An antibody Fv against a clostridial ribose 5-phosphate isomerase

A tyrosine sits in a loop at this site, near a run of glutamates, an aspartate and a few nonpolar helix residues. That surface was our target, on ribose 5-phosphate isomerase from Clostridium. All the structures and binding effects you will meet here were computed, and none was measured.

Target: MFIKNDYEKIIEAICAIKGIREEELVKILEDKNCRYLMFFLMKKYNCLDVNRLNEDFYIKNKRIVTYGIKKAEEKLLINRDFRAMYFKTQKIIEQMK

Starting design: VH: EVQLQQSGAELVRAGSSVKMSCKASGYTFTDYPINWVKQRPGQGLEWIGYINPSNGETKYNEKFKGKTTLTVDKSSSTAYMQLRSLTSEDSAVYFCARGSRRPSSGRFRYWGQGTTLTVSS VL: DIQMTQTTSSLSASLGDRVTISCRASQDISKLLNWYQQKPDGTVKLLIYYTKILQSGVPSRFSGSGSGTDYSLTISNLEQEDIATYFCQQFYDGSWTFGGGTKLEIK

A model of the two together, with the target as the first chain:
């Protein structure tokens, strides 16, 4: 809302790539790859916040987050399209500085 | 526990102004916008606007621009709404409500108890 | 502004019933819709966010559905405490308009 930190930059970048309006950010959860990428980037940028994830996405179960990070790590190794999405998203986040 | 405590009922004359308050507690006041909502007797709800307590920025429903001024006092964790040029159409219960960290979500999780305004001719 | 219509202003049902409250938008609002409950004493609380996401502390007998212009709130196994007026609210375009409300009474 007020100061754009890495948590907010990650969400905004994924929304930009997928054509998701800010009001529709819950749609990130509807796409498995977007969900996995979001959790992975939040861990990478050290901004994983369970309370904010519950507030923004209604995520109560920490295992959903842990599972998603594991799936993202696997997909980064073996999935060309997922890697492309990761690098594109990371570039957008860096441009928000 | 998040609480929004609103000021007491008001009886005022048409043509005058009124200022009502909403005192927040149980959370960091500057982290969330304060929204205001109007409810006429037996009617639905109308969103008036919100204010960002950290910097005083406001957004108003077009219907309430010119009628309404929203302000905050950070030191007392209190939001204020002033209504001007009062008419009988302004007689209503007015709620304050805490928005989410994302104002664009329109999500009002915590509500004050409401302030009843009666405008007499 | 986007108009939100709750054509049923008042509804009566029996304890234990399944009740559905409808809300229609004047245009597609892409599921950007919340539901609120106002108790007879005037207190208001958020029930459902983004069409179907249940707010913390809300009983699971409440559910929401819909898309496009047509949305609904369903209360299964109706209880005495569910006597209230229910309002939908769109947050698609920043006008954040509410429906006119549906008053639920239990016989």
């Amino acid at each position: 809302m007020f100061i754009k930190n890495d948590y907010e930059k990650i969400i905004e970048a994924i929304c930009a790539i997928k054509g998701i309006r800010e009001e529709e950010l819950v749609k990130i959860l509807e796409d498995k790859n977007c969900r996995y990428l979001m959790f992975f980037l939040m861990k990478k940028y050290n901004c994983l916040d369970v309370n904010r994830l519950n507030e923004d996405f209604y995520i109560k179960n920490k295992r959903i987050v842990t599972y998603g990070i594991k799936k993202a790590e696997e997909k980064l190794l073996i999935n060309r399209d997922f890697r492309a999405m990761y690098f594109k998203t990371q570039k957008i986040i860096e441009q928000m500085k | 526990e998040v609480q929004l405590q609103q000021s007491g009922a008001e009886l005022v004359r048409a043509g005058s102004s009124v200022k009502m308050s909403c005192k927040a507690s149980g959370y960091t006041f500057t982290d969330y916008p304060i929204n205001w909502v109007k409810q006429r007797p037996g009617q639905g709800l109308e969103w008036i606007g919100y204010i960002n307590p950290s910097n005083g920025e406001t957004k108003y429903n077009e219907k309430f621009k010119g009628k309404t001024t929203l302000t905050v006092d950070k030191s007392s964790s209190t939001a204020y709404m002033q209504l001007r040029s009062l008419t009988s159409e302004d007689s209503a219960v007015y709620f304050c409500a805490r928005g989410s960290r994302r104002p664009s979500s329109g999500r009002f999780r915590y509500w004050g108890q409401g302030t009843t305004l009666t405008v007499s001719s | 502004d986007i108009q939100m219509t709750q054509t049923t202003s008042s509804l009566s049902a029996s304890l234990g019933d399944r009740v559905t409250i409808s809300c229609r938008a004047s245009q597609d609002i892409s599921k950007l819709l919340n539901w609120y409950q106002q108790k007879p004493d005037g207190t208001v609380k958020l029930l459902i966010y983004y069409t179907k996401i249940l707010q913390s502390g809300v009983p699971s007998r409440f559910s929401g559905s819909g898309s496009g212009t047509d949305y609904s709130l369903t209360i299964s196994n109706l209880e005495q405490e569910d006597i209230a007026t229910y309002f939908c609210q769109q947050f698609y375009d920043g006008s954040w308009t509410f429906g006119g409300g549906t008053k639920l009474e239990i016989k």

Numbering runs sequentially along each chain. Antibody residues are marked heavy or light, and each variant was built on, and compared with, the running best.

We began in CDR-H3 with heavy R102→K/R107→I. Heavy R102 had formed salt bridges with target E8 and D56 and rested against L25, while heavy R107 hydrogen-bonded to the target backbone at E55. In the model, the pair appeared to impair binding severely. No reliable pose emerged, so we could not tell which loss mattered.

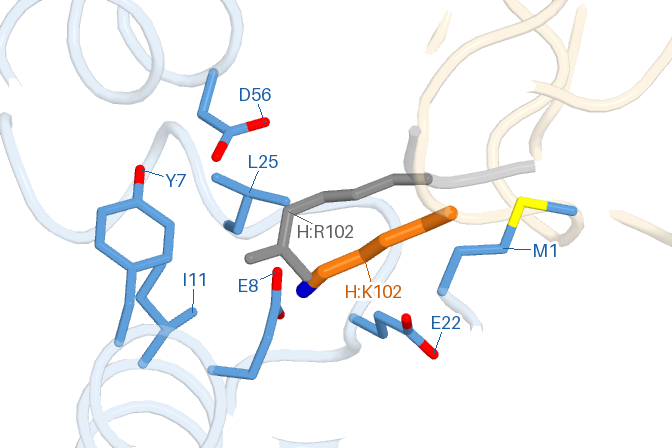
Heavy R102→K overlaid on the earlier pose near target E8, L25 and D56, with the old side chain gray, the new one orange and target residues blue. Each close-up shows one of several predicted models, with close polar atoms joined by dashes; the discussion ignores those that don't recur across predictions.

Next came heavy R107→P/light Y92→F, changing the same arginine and a CDR-L3 tyrosine that lay against target R21 and hydrogen-bonded to its backbone. The interface was predicted to become weaker. The placement was again uncertain, though neither new side chain could donate a hydrogen bond.

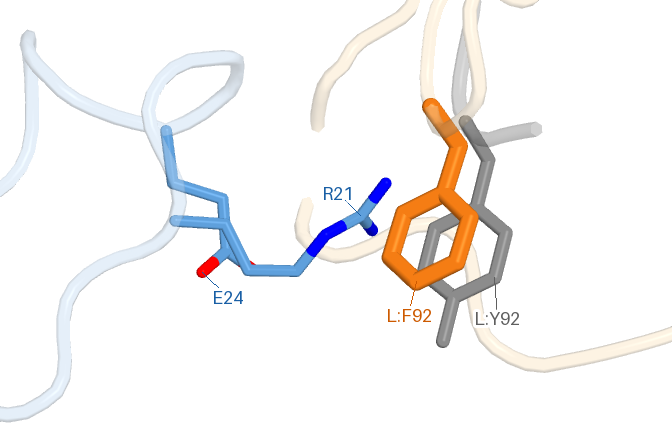
Light Y92→F overlaid on the earlier pose beside target R21 and E24.

Heavy P33→L/light I53→V altered a CDR-H1 proline touching target F2 and a CDR-L2 isoleucine touching target V26 and Y58. The predicted outcome was a loss of affinity. Without a dependable pose, the cause stayed open.

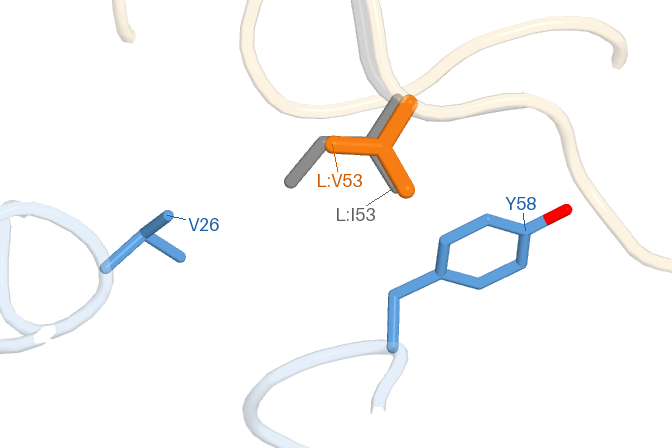
Light I53→V overlaid on the earlier pose beside target V26 and Y58.

In heavy N52→V/light Y50→D, the CDR-H2 asparagine had contacted target F2, and the CDR-L2 tyrosine target V26. The modelled binder came out about as sticky as before. The valine found no steady partner, while the aspartate hydrogen-bonded to target Y58 and heavy R102 lost its bridge to target D56. Gains and losses may have cancelled, and the starting design remained the running best.

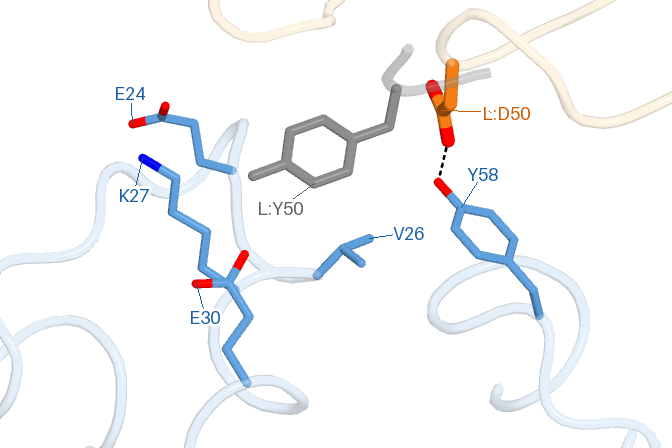
Light Y50→D with target V26, E30 and Y58.

Heavy Y32→F/light Y49→A changed a CDR-H1 tyrosine that grazed target F2 and E55, and a framework tyrosine resting on target V26. Honestly, this mutant looked like an improvement in the prediction, and it became the running best. The phenylalanine only brushed target E55, but the alanine now met target Y58, which also gained packing and a hydrogen bond from heavy R107. The smaller side chain may have made room for that ring, although the two mutations were not separated.

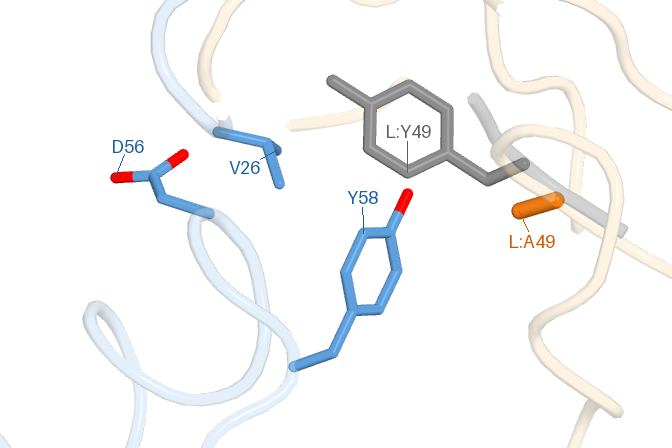
Light Y49→A with target V26, D56 and Y58.

Heavy N52→Y replaced an asparagine that by then had no steady target contact. Interaction with the target was predicted to be favoured, so the tyrosine was carried forward. It made no lasting contact either. Light S30 gained a hydrogen bond to target E24, but the local contacts did not explain the gain.

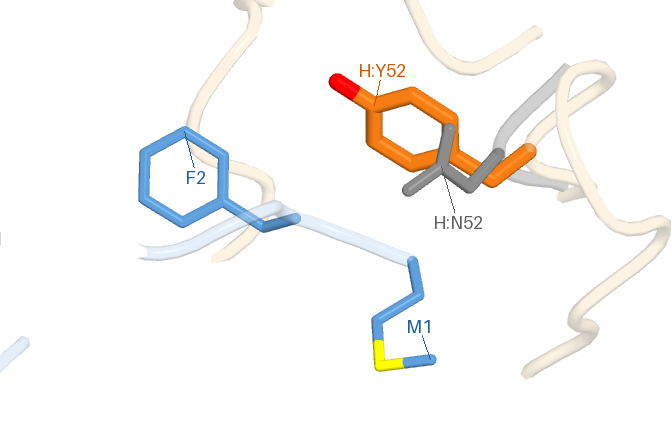
Heavy N52→Y near target M1 and F2.

Heavy R102→G/S104→A removed the arginine bridging target E8 and D56, together with a serine hydrogen-bonded to target E22. Modelled binding appeared to suffer greatly. Both replacements merely skimmed the surface, and heavy R101 lost its bonds to target E55. The loop had probably given up too many polar anchors for new bonds elsewhere to compensate.

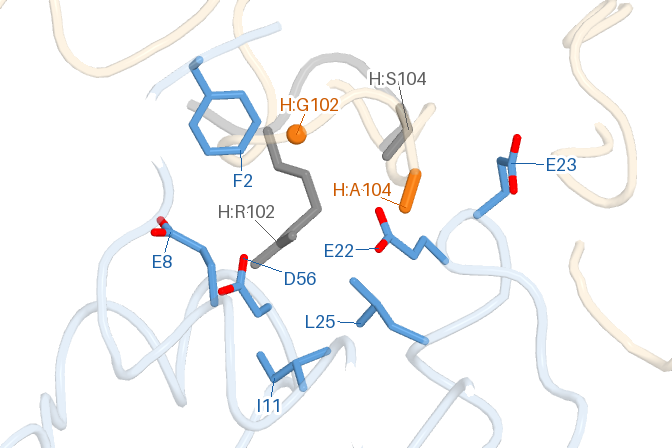
Heavy R102→G/S104→A with target E8, E22, L25 and D56.

Then came heavy Y52→D/R107→T. The tyrosine had no steady partner, while the arginine held target Y58 and the E55 backbone. The computed interface grew weaker. The aspartate found no partner, and threonine hardly reached target Y58. Lost reach was a plausible cause, but so was removing the tyrosine or bringing a negative charge toward an acidic target.

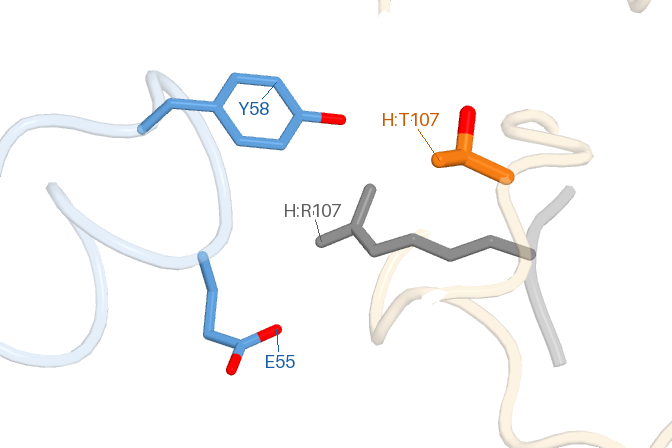
Heavy R107→T with target E55 and Y58.

Heavy N55→F/light L32→Y put aromatic rings in place of a CDR-H2 asparagine touching target M1 and a CDR-L1 leucine lying against target E23 and E24. The prediction was a large loss of affinity. Either ring might have crowded the interface, but there was no trustworthy pose to check.

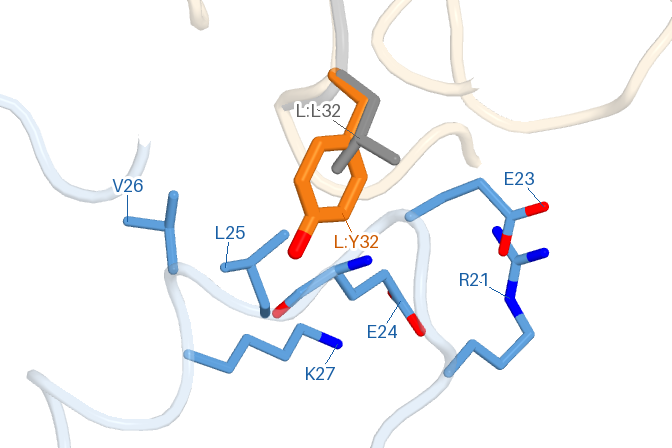
Light L32→Y overlaid on the earlier pose near target E23 and E24.

Heavy R101→F changed a CDR-H3 arginine in a mixed setting. It had a salt bridge and a backbone hydrogen bond to target E55, yet lay against the like charge of target R52. The mutation rendered the modelled binder less sticky. Phenylalanine kept the backbone bond and the packing on target R52, while heavy R109 took up a bridge to target E55. Relieving the repulsion apparently did not repay losing the arginine.

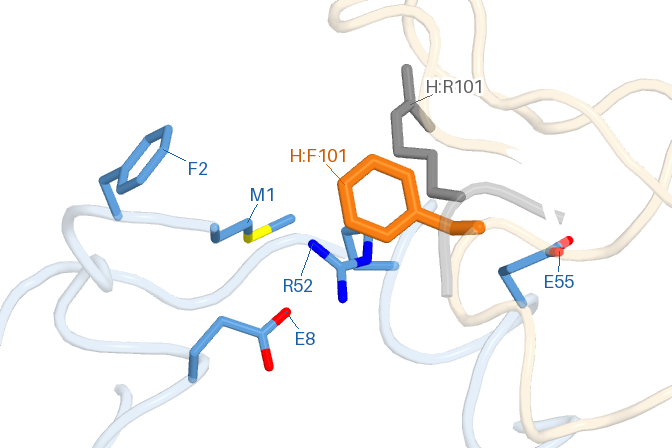
Heavy R101→F with target R52 and E55.

Heavy R102→K, now alone, kept the positive charge at the position touching target E8, D56 and L25. Frankly, the prediction looked like a long step backward. Lysine still reached target E8 and L25, but traded D56 for E22, and heavy R101 lost its salt bridge. Arginine's broad guanidinium group probably spanned target E8 and D56 in a way that a single amino group could not.

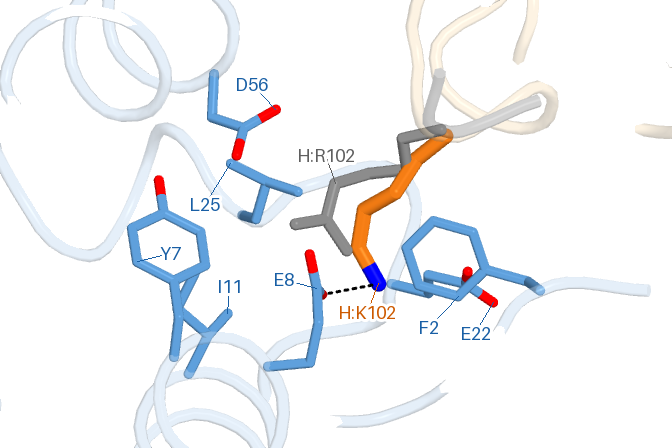
Heavy R102→K with target E8, E22, L25 and D56.

Heavy Y52→N/light A49→Y restored two starting residues, replacing the tyrosine without a steady partner and the alanine against target Y58. The predicted interaction was strongly disfavoured. The asparagine had no lasting contact, and the restored tyrosine scarcely touched target Y58. The drop exceeded the earlier gain from heavy N52→Y, suggesting that bulk at light 49 carried its own cost.

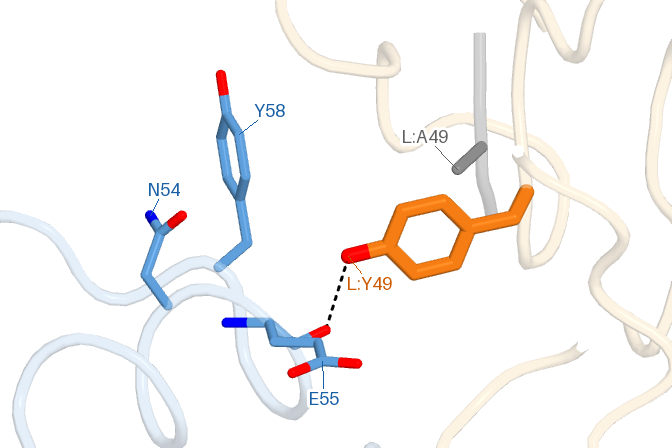
Light A49→Y with target N54, E55 and Y58.

Heavy Y52→N/light I53→R paired that same heavy reversion with a change to the isoleucine resting on target Y58. As modelled, it appeared to impair binding. Arginine still lay against the ring, and asparagine remained without a partner. The reversion alone could have accounted for the loss, so we learned little about light 53.

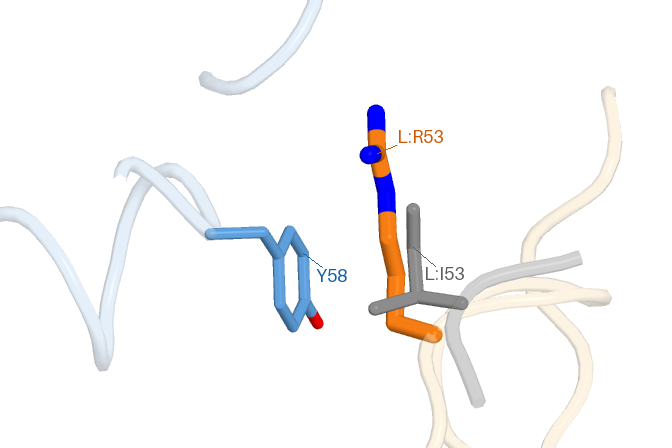
Light I53→R beside target Y58.

Heavy S100→G/light F91→Y changed a CDR-H3 serine that grazed target E55 and a CDR-L3 phenylalanine that grazed target E23. The interface was predicted to become stronger, making this the running best. Both new residues stayed peripheral. However, heavy R102 now packed against target D56, heavy R107 took over the E55 salt bridge from heavy R101, and light Y50 hydrogen-bonded to target E30. Perhaps glycine let the loop settle differently, though neither mutation could be credited alone.

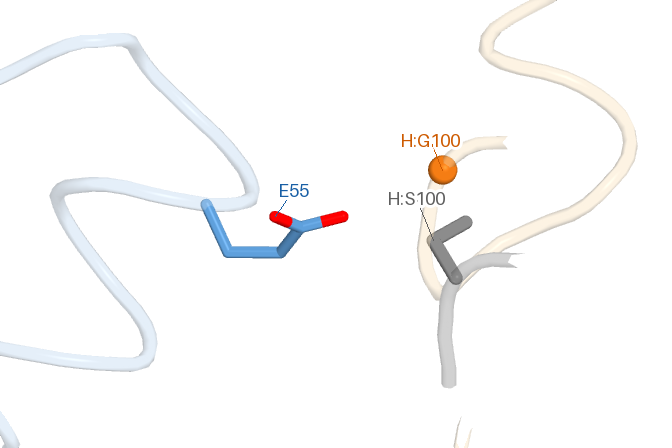
Heavy S100→G beside target E55.

Heavy R101→F returned on this background, where the arginine touched target R52 and E55 without a salt bridge. The computed result was a loss of affinity. Phenylalanine preserved the packing and backbone bond, so the contacts offered little explanation. Both results at this position would fit a longer-range attraction between arginine and the acidic surface.

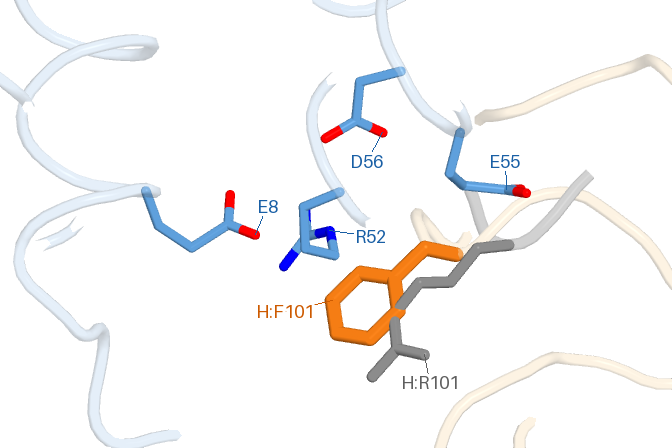
Heavy R101→F with target R52, E55 and D56.

Heavy R102→P replaced the arginine that bridged target E8 and D56 and leaned on L25. It left the binder far less sticky in the model. The pose shifted, with proline meeting target F2 and K4 and making a backbone hydrogen bond to R52, while heavy R101 and S104 lost their hydrogen bonds. Like lysine and glycine, proline could not link target E8 and D56, which probably anchored the loop.

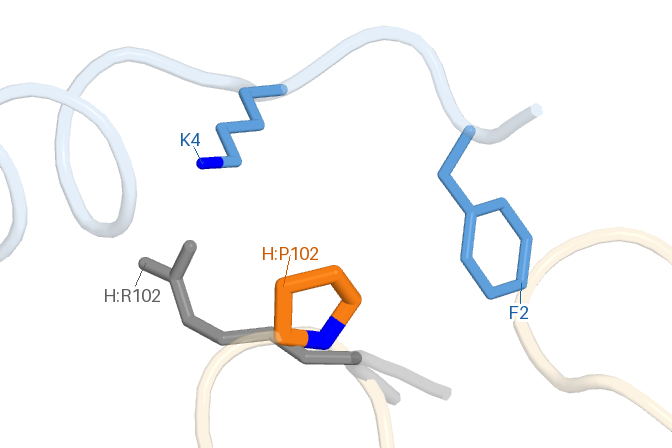
Heavy R102→P near target F2 and K4, with the old binder overlaid on the new pose.

The best design overall carried heavy Y32→F/N52→Y/S100→G and light Y49→A/F91→Y. It was predicted to bind far better than the start, with a confidently modelled interface.

Final design: VH: EVQLQQSGAELVRAGSSVKMSCKASGYTFTDFPINWVKQRPGQGLEWIGYIYPSNGETKYNEKFKGKTTLTVDKSSSTAYMQLRSLTSEDSAVYFCARGGRRPSSGRFRYWGQGTTLTVSS VL: DIQMTQTTSSLSASLGDRVTISCRASQDISKLLNWYQQKPDGTVKLLIAYTKILQSGVPSRFSGSGSGTDYSLTISNLEQEDIATYFCQQYYDGSWTFGGGTKLEIK

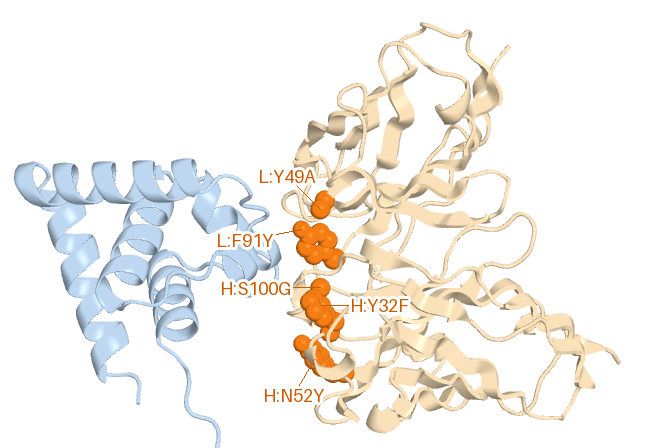
The final complex, with the target pale blue, the binder pale orange and side chains that differ from the start as orange spheres.

So what did this target want? Above all, the predictions favoured arginine at heavy 102, spanning target E8 and D56 beside L25. They preferred arginine to phenylalanine at heavy 101, despite nearby target R52. They also supported arginine at heavy 107, reaching target E55 and Y58, although it was never mutated alone. Around target Y58, they favoured a small residue at light 49, with isoleucine packing from light 53.

The modelled rim used heavy S104 to hydrogen-bond with target E22, light Y50 with E30, light S30 with K27 and light Y92 with R21, while light L32 lay against target E23 and E24. Tyrosine at heavy 52 and the pairing of heavy G100 with light Y91 were favoured with little direct contact. The predictions argued against restoring bulk at light 49, adding rings at heavy 55 and light 32 together, and giving up the CDR-H3 arginines, even for lysine at heavy 102.